# Mutating a minibinder against a bacterial clan AA aspartic protease

Target, a bacterial clan AA aspartic protease: MVTEPATVNWRSYVGRFSVEFDIANHEDVVQAKKGHISLEQVRRARISGVVDTGATRLVLPASVVASLGLPESGQVTVRMADGRRETKTIVSDAQVEIQGRSSVLTAVVEPGRSDALIGAIVLEELDFVPDCTAQTLVPRDPRGIFAELD

Starting minibinder: EIVKAKLYDENDKYVETKDAELIPGSLPGYIQAYVNMEPNIKQLVSIPATSPDRSTDLDYAGKKYRVEIVD

Backbone model:
């Protein structure tokens, strides 16, 4: 369980909260749309993720990556919380859906994690604003996702 | 609709029982459920409604299971 300390002389993340969201293997979704596999063969899970505006990317537990069969697509060097640098695997084809908004993303694989981490890129892609007081994600515009097309 | 999911390993040996949530309005001909594989991870399983033992195969975290939904 990720918890805030009982007493704090060090920083805690203001606005950290968890949301439940759906994730699917996007290749499976495409294959199902083409009729090559059936809808029940699409690998999917519903997982909890910490909204953390101090993080950049989507981070997934290794168990989720393996269970959904998400393909490796590269590596990234990351700065760990203690200042160490490590090389982490990146996977692709993570089709994420939060509150009716979806996108296909890459994700960093974190073997020691039991939940997802929802970083700034995810919020920008789906056009959400975190509401730290209500501890929920709010659409930036209730009419839909806004993007610049130029 | 909380139910139970019994997990068996690839040697058909009982492993454990997990909570699961039935999905209303499942695909025609299927029973679908989210199985609470870990506290923060619910894995979708889809079982043909005609299955005599209400079970299906599940690959989770690199391990193979047979999962059986029990009311």
């Amino acid at each position: 369980m990720v918890t805030e300390p009982a007493t704090v002389n060090w920083r805690s993340y203001v606005g950290r909260f968890s949301v439940e969201f759906d994730i699917a293997n996007h290749e499976d979704v495409v294959q199902a749309k083409k009729g090559h596999i059936s809808l029940e063969q699409v690998r999917r899970a519903r997982i909890s993720g910490v909204v953390d505006t101090g993080a950049t990317r989507l981070v997934l537990p290794a168990s989720v990556v393996a269970s959904l069969g998400l393909p490796e697509s590269g590596q990234v060097t990351v700065r760990m919380a203690d200042g160490r640098r490590e090389t982490k695997t990146i996977v692709s084809d993570a089709q994420v859906e939060i509150q009716g908004r979806s996108s296909v993303l890459t994700a960093v694989v974190e073997p020691g994690r039991s939940d997802a981490l929802i970083g700034a890129i995810v919020l920008e892609e789906l056009d959400f604003v975190p509401d730290c007081t209500a501890q929920t994600l709010v659409p930036r515009d209730p009419r839909g996702i806004f993007a610049e097309l130029d | 609709e909380i139910v139970k999911a019994k997990l068996y390993d690839e040697n058909d040996k009982y492993v454990e029982t997990k909570d699961a949530e039935l999905i209303p309005g499942s695909l025609p001909g299927y029973i679908q459920a989210y199985v609470n594989m870990e506290p923060n991870i619910k894995q979708l399983v889809s079982i043909p409604a005609t299955s005599p033992d209400r079970s299906t195969d599940l690959d989770y975290a690199g391990k193979k299971y047979r999962v059986e939904i029990v009311d």

All structures and outcomes here are unverified predictions, computed rather than measured.

## p.Tyr30Ala

Binder Tyr30 hydrogen-bonds to and lies against target Glu40. What does trimming it to alanine do?

Result: A large boost in binding is predicted, making this the working design. Ala30 has no steady contact, binder Gln32 now meets Glu40, and binder Leu27 leaves target Leu39. These shifts do not clearly explain the gain.

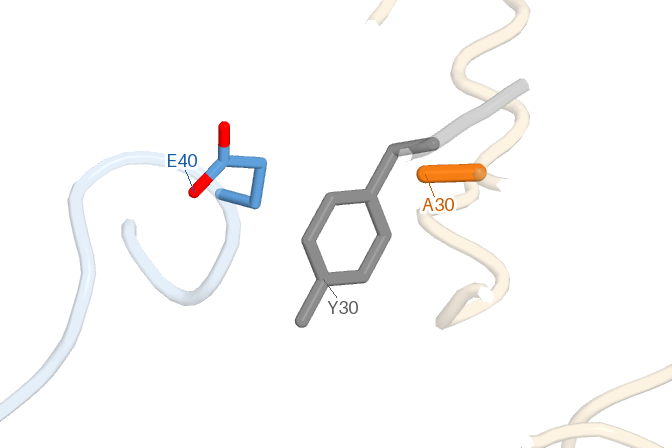
p.Tyr30Ala near target Glu40, with the old side chain gray, the new one orange and target residues blue. These views use one predicted model apiece and draw its polar contacts as dashes; the text goes by what most predictions agree on, which may be fewer bonds.

## p.Leu44Ile

Binder Leu44 rests on target Arg44, and their backbones hydrogen-bond. How does its isomer compare?

Result: Isoleucine is predicted to diminish binding, so leucine stays. Ile44 keeps those contacts and adds target Ala45, but binder Tyr34 loses Ala45, and binder Gln32 and Ser46 lose contacts with target Glu40. Branching nearer the backbone may displace these neighbors.

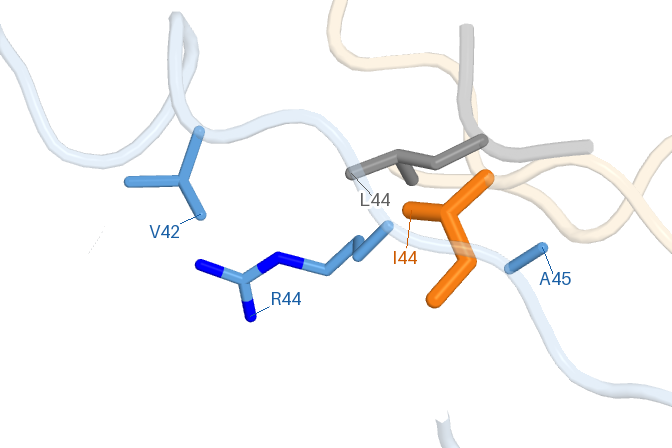
p.Leu44Ile with target Val42, Arg44 and Ala45.

## p.Asn40Asp

Binder loop residue Asn40 pairs backbones with target Ser48 and touches both it and Asp115. What happens with an acid here?

Result: Predicted binding diminishes sharply, and the mutant is dropped. No reliable complex emerges, plausibly because Asp115 repels the new charge.

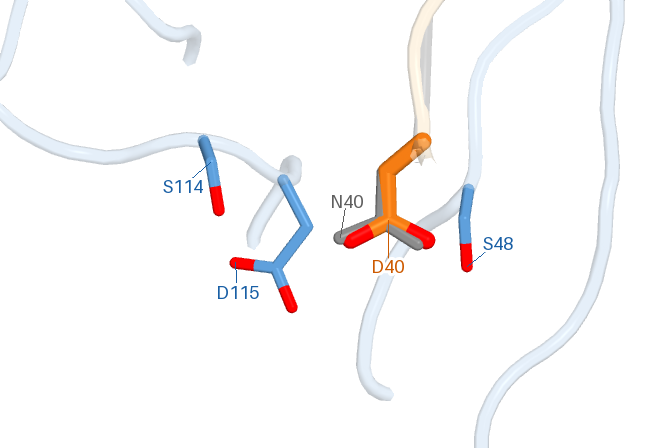
p.Asn40Asp with target Ser48, Ser114 and Asp115.

## p.Gln43Met

Binder Gln43 hydrogen-bonds to the backbone of target Arg44. How does a nonpolar replacement fare?

Result: Methionine is predicted to boost binding and joins the working design. It lies against target Ala45 and Ser67. This packing apparently outweighs losing both glutamine's hydrogen bond and the one from binder Glu38 to target Ser63.

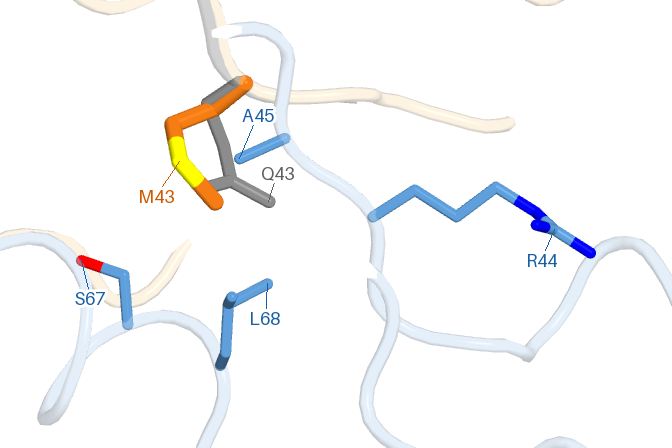
p.Gln43Met with target Arg44, Ala45, Ser67 and Leu68.

## p.Glu21Asp, p.Leu44Met, p.Ala61Gly

Binder Glu21 grazes target Arg46, and Leu44 pairs with target Arg44. Binder Ala61 touches target Ser63 and hydrogen-bonds through its backbone to Ser67. What is the combined effect?

Result: Predicted binding is essentially unchanged, and the working design stands. Asp21 loses contact, Met44 preserves the pairing, and Gly61 only brushes Ser63. New contacts may compensate: binder Ile41 and Met43 reach target Pro61 and Leu68, respectively, and binder Asp59's backbone bonds to Ser67.

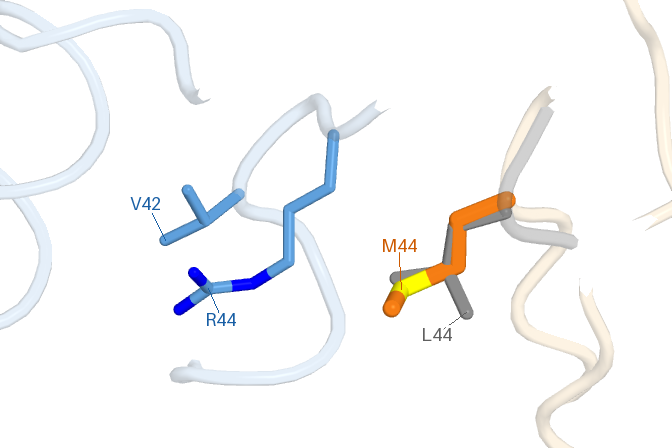
p.Leu44Met with target Val42 and Arg44.

## p.Asn40Gly, p.Asp59Phe, p.Tyr60Phe

Binder Asn40 touches target Ser48 and Asp115, Asp59 skims target Ser67, and Tyr60 rests on target Ser63. What follows from a glycine and two phenylalanines?

Result: The set is predicted to diminish binding and is discarded. Gly40 retains only the backbone bond to Ser48, and both rings make glancing contacts with the target helix. Lost packing is a possible cause, though no mutation is isolated.

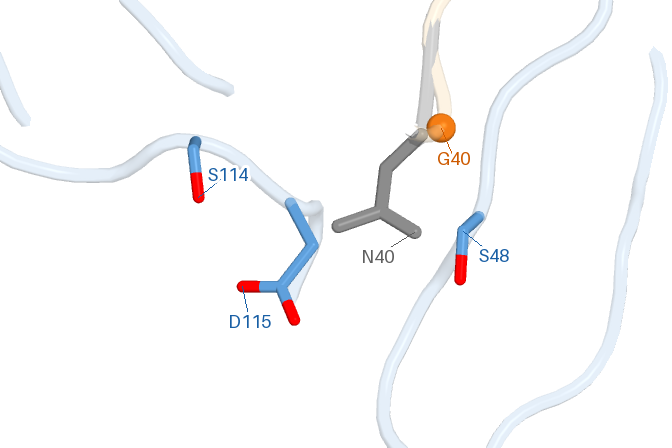
p.Asn40Gly with target Ser48, Ser114 and Asp115.

## p.Ile41Lys, p.Met43Leu, p.Leu44Val

Along one binder strand, Ile41 contacts target Ile47 and Val64, Met43 contacts Ala45 and Ser67, and Leu44 contacts Arg44. How does changing all three play out?

Result: Binding is predicted to diminish greatly, so none is kept. The mutant has no dependable bound position. Placing lysine's charge against a hydrophobic patch is one suspect, but the other mutations may contribute.

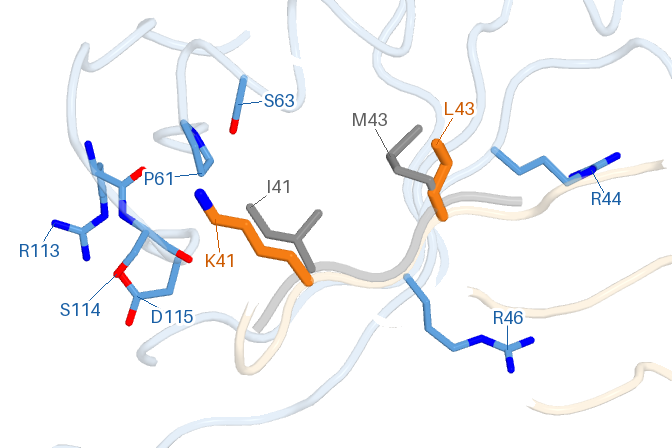
p.Ile41Lys and p.Met43Leu overlaid on the working design's pose, near target Arg44, Arg46, Ser63 and Asp115.

## p.Tyr34Phe

Binder Tyr34 lies against target Ala45 and Arg46. Does its hydroxyl matter?

Result: Removal has little predicted effect on binding, and tyrosine stays. Phe34 keeps both contacts, suggesting that the ring does the work.

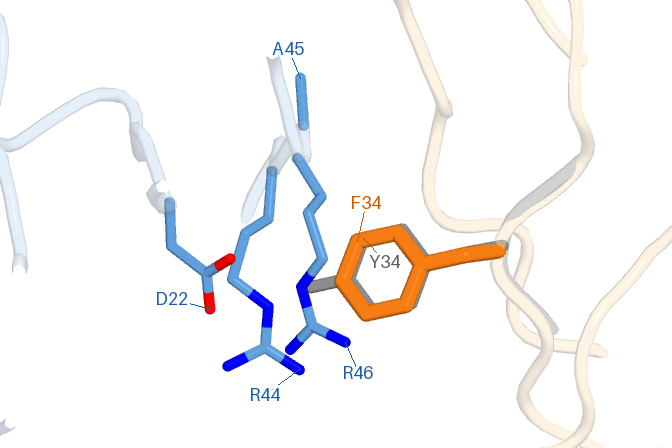
p.Tyr34Phe with target Asp22, Arg44, Ala45 and Arg46.

## p.Lys42Leu, p.Ser46Asp, p.Gly62Glu

Binder Lys42 forms a salt bridge with target Glu20 and pairs with Arg46. Binder Ser46 touches target Glu40 and bonds to its backbone, while Gly62 grazes target Ala66. What does this shift in charge do?

Result: The mutant is predicted to diminish binding severely and is set aside. Leu42 keeps the pairing but loses the salt bridge, and Glu62 rests on Ala66. Asp46 forms a salt bridge with target Arg44 but sits close to the like-charged Glu40. The lost Glu20 bridge and this repulsion may both hurt.

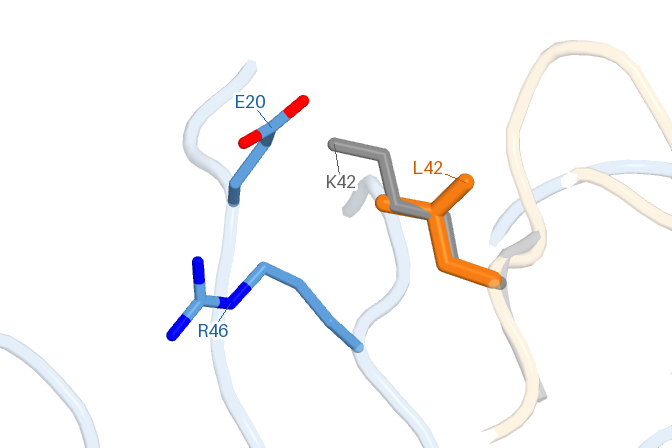
p.Lys42Leu with target Glu20 and Arg46.

## p.Leu27Glu, p.Ala30Tyr, p.Leu44Ile

Binder Leu27 and Ala30 lack steady target contacts, while Leu44 pairs with target Arg44. What happens when a glutamate accompanies the original tyrosine and the isoleucine tried earlier?

Result: Together they are predicted to boost binding, giving a new working design. Binder Glu27, Tyr30 and Ser46 gather on target Leu39, and Ile44 adds target Ala45, which binder Tyr34 loses. Ser46 leaves target Glu40, now touched by binder Pro48 and hydrogen-bonded by Thr56. Tyr30 and Ile44 each fared worse than their alternatives earlier, so the benefit probably depends on context.

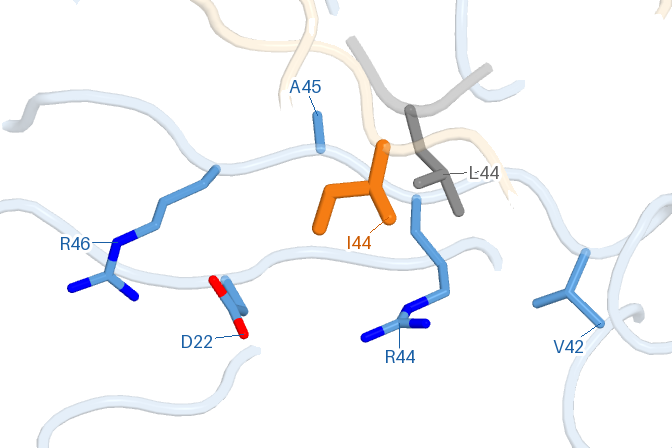
p.Leu44Ile with target Val42, Arg44, Ala45 and Arg46.

## p.Tyr34Val, p.Ile41Met, p.Asp59Ser

Binder Tyr34 rests on target Arg46, Ile41 meets target Ile47 and Val64, and Asp59 brushes target Ser67. How do these replacements compare?

Result: Diminished binding is predicted, and the working design holds. Val34 hardly reaches Arg46, and Ser59 remains peripheral. Met41 keeps its partners and adds target Ser63, which binder Ala61 loses. The missing ring may matter, although its effect is not isolated.

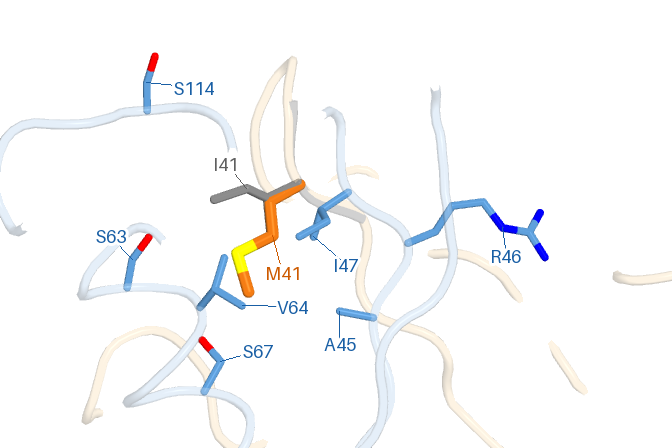
p.Ile41Met with target Ile47, Ser63 and Val64.

## p.Ser46Thr

Binder Ser46 touches target Leu39. What does an extra methyl group do?

Result: Predicted binding holds about level, so serine remains. Thr46 touches both Leu39 and target Glu40, suggesting room for a slightly larger neutral residue.

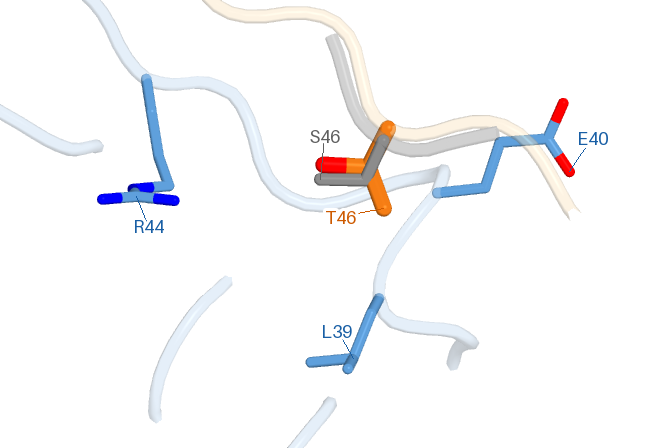
p.Ser46Thr with target Leu39, Glu40 and Arg44.

## p.Lys42Phe, p.Thr56Ile, p.Asp59Glu

Binder Lys42 forms a salt bridge with target Glu20, Thr56 hydrogen-bonds to target Glu40, and Asp59 skims target Ser67. What comes of two nonpolar residues and a longer acid?

Result: These mutations are predicted to diminish binding and are not adopted. Phe42 and Ile56 still touch the target but lose those polar links, while Glu59 stays marginal. Binder Met43 also leaves target Ala45. A new hydrogen bond from binder Tyr30 to Glu40 apparently cannot offset the losses.

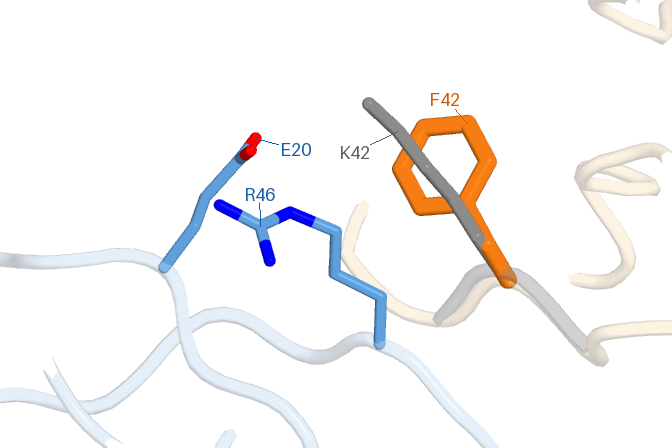
p.Lys42Phe with target Glu20 and Arg46.

## p.Tyr60Arg

Binder Tyr60 only lightly touches target Ser63 and Ser67. How does arginine fare here?

Result: Arginine is predicted to diminish binding drastically, so tyrosine stays. No trustworthy complex forms. Such light contacts do not explain this; the ring might support the binder's own fold.

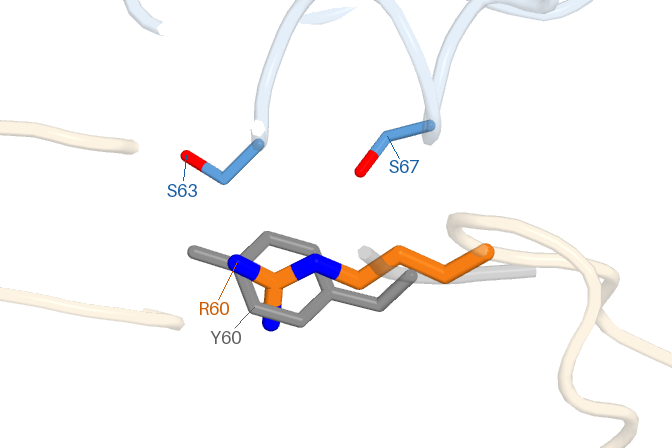
p.Tyr60Arg overlaid on the working design's pose, near target Ser63 and Ser67.

## p.Asn40Val

Binder Asn40 pairs backbones with target Ser48 and touches Asp115. What if it becomes valine?

Result: Little change in binding is expected, and asparagine is retained. Val40 reproduces the contacts. Considering the aspartate and glycine mutants too, modest uncharged bulk seems more important than the amide.

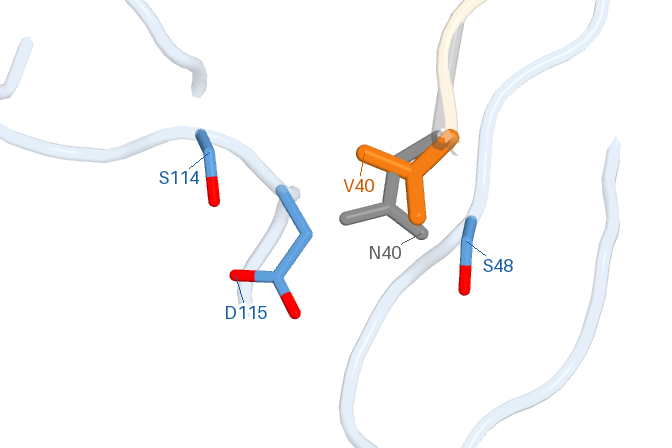
p.Asn40Val with target Ser48, Ser114 and Asp115.

## p.Gly62His

Binder loop residue Gly62 grazes target Ala66. What does adding a side chain do?

Result: The mutation is predicted to leave binding much the same and is not carried forward. His62 settles against Ala66, a contact that seems to contribute little.

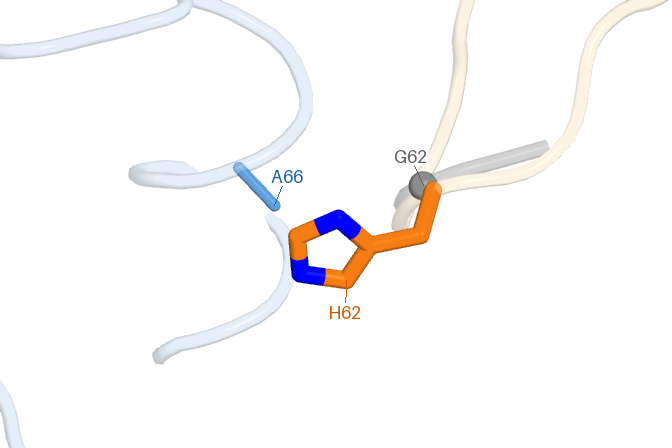
p.Gly62His with target Ala66.

## p.Tyr30Glu, p.Tyr60His, p.Ala61Pro

Binder Tyr30 rests on target Leu39, and Tyr60 brushes target Ser63 and Ser67. Binder Ala61 touches Ser63 and bonds through its backbone to Ser67. What do these mutations do together?

Result: Predicted binding diminishes steeply, and the mutant is dropped. Glu30 sits near target Glu40's negative charge, the Leu39 cluster disperses, and binder Thr56 loses its bond to Glu40. Pro61 loses the Ser67 bond, although His60 makes one. Repulsion is a plausible but unisolated cause.

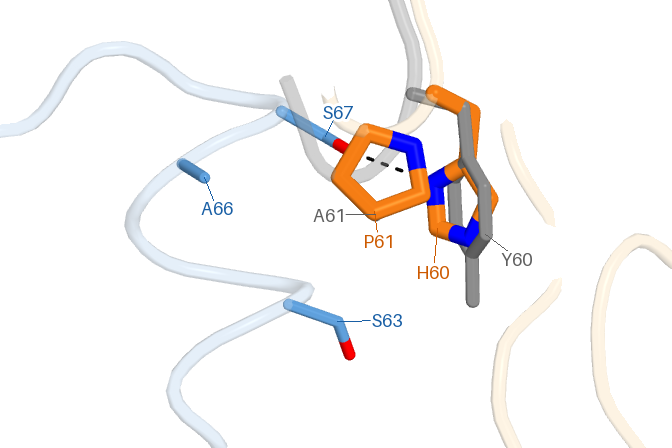
p.Ala61Pro and p.Tyr60His with target Ser63, Ala66 and Ser67.

## The final design

The best design carries p.Leu27Glu, p.Gln43Met and p.Leu44Ile, with Tyr30 restored. Its interface is confidently modelled, and its predicted binding is far stronger than at the start.

Final sequence: EIVKAKLYDENDKYVETKDAELIPGSEPGYIQAYVNMEPNIKMIVSIPATSPDRSTDLDYAGKKYRVEIVD

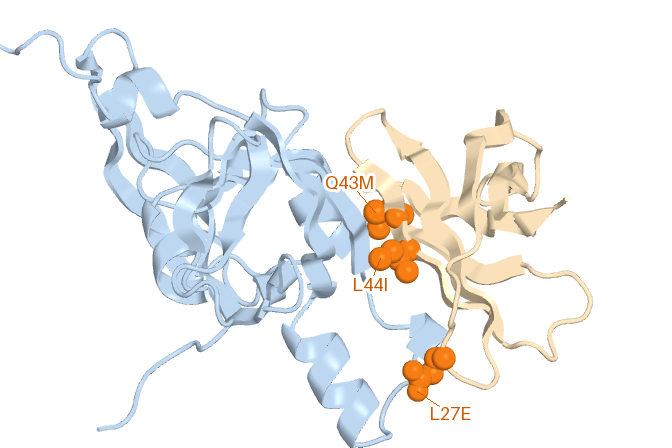
The final complex, with the target pale blue, the binder pale orange and side chains that differ from the start as orange spheres.

## What this target wants

The predictions favor backbone pairing of binder positions 40, 42 and 44 with target Ser48, Arg46 and Arg44. Along this stretch of the binder, they favor a modest neutral residue at 40, a hydrophobe at 41 against target Ile47 and Val64, lysine at 42 for target Glu20, and methionine at 43 against target Ala45 and Ser67. Leucine or isoleucine suits 44, depending on its surroundings.

On the flanks, the favored binder has an aromatic ring at 34 against target Arg46, and Glu27, Tyr30 and a small neutral residue at 46 around target Leu39. Binder Pro48 and the hydroxyl of Thr56 meet target Glu40, while binder Tyr60 and Ala61 sit beside the helix bearing target Ser63 and Ser67.

The predictions disfavor aspartate at binder position 40 and arginine at 60. On evidence from combined mutations only, they also disfavor acids at 30 or 46, lysine at 41, and nonpolar replacements for Lys42.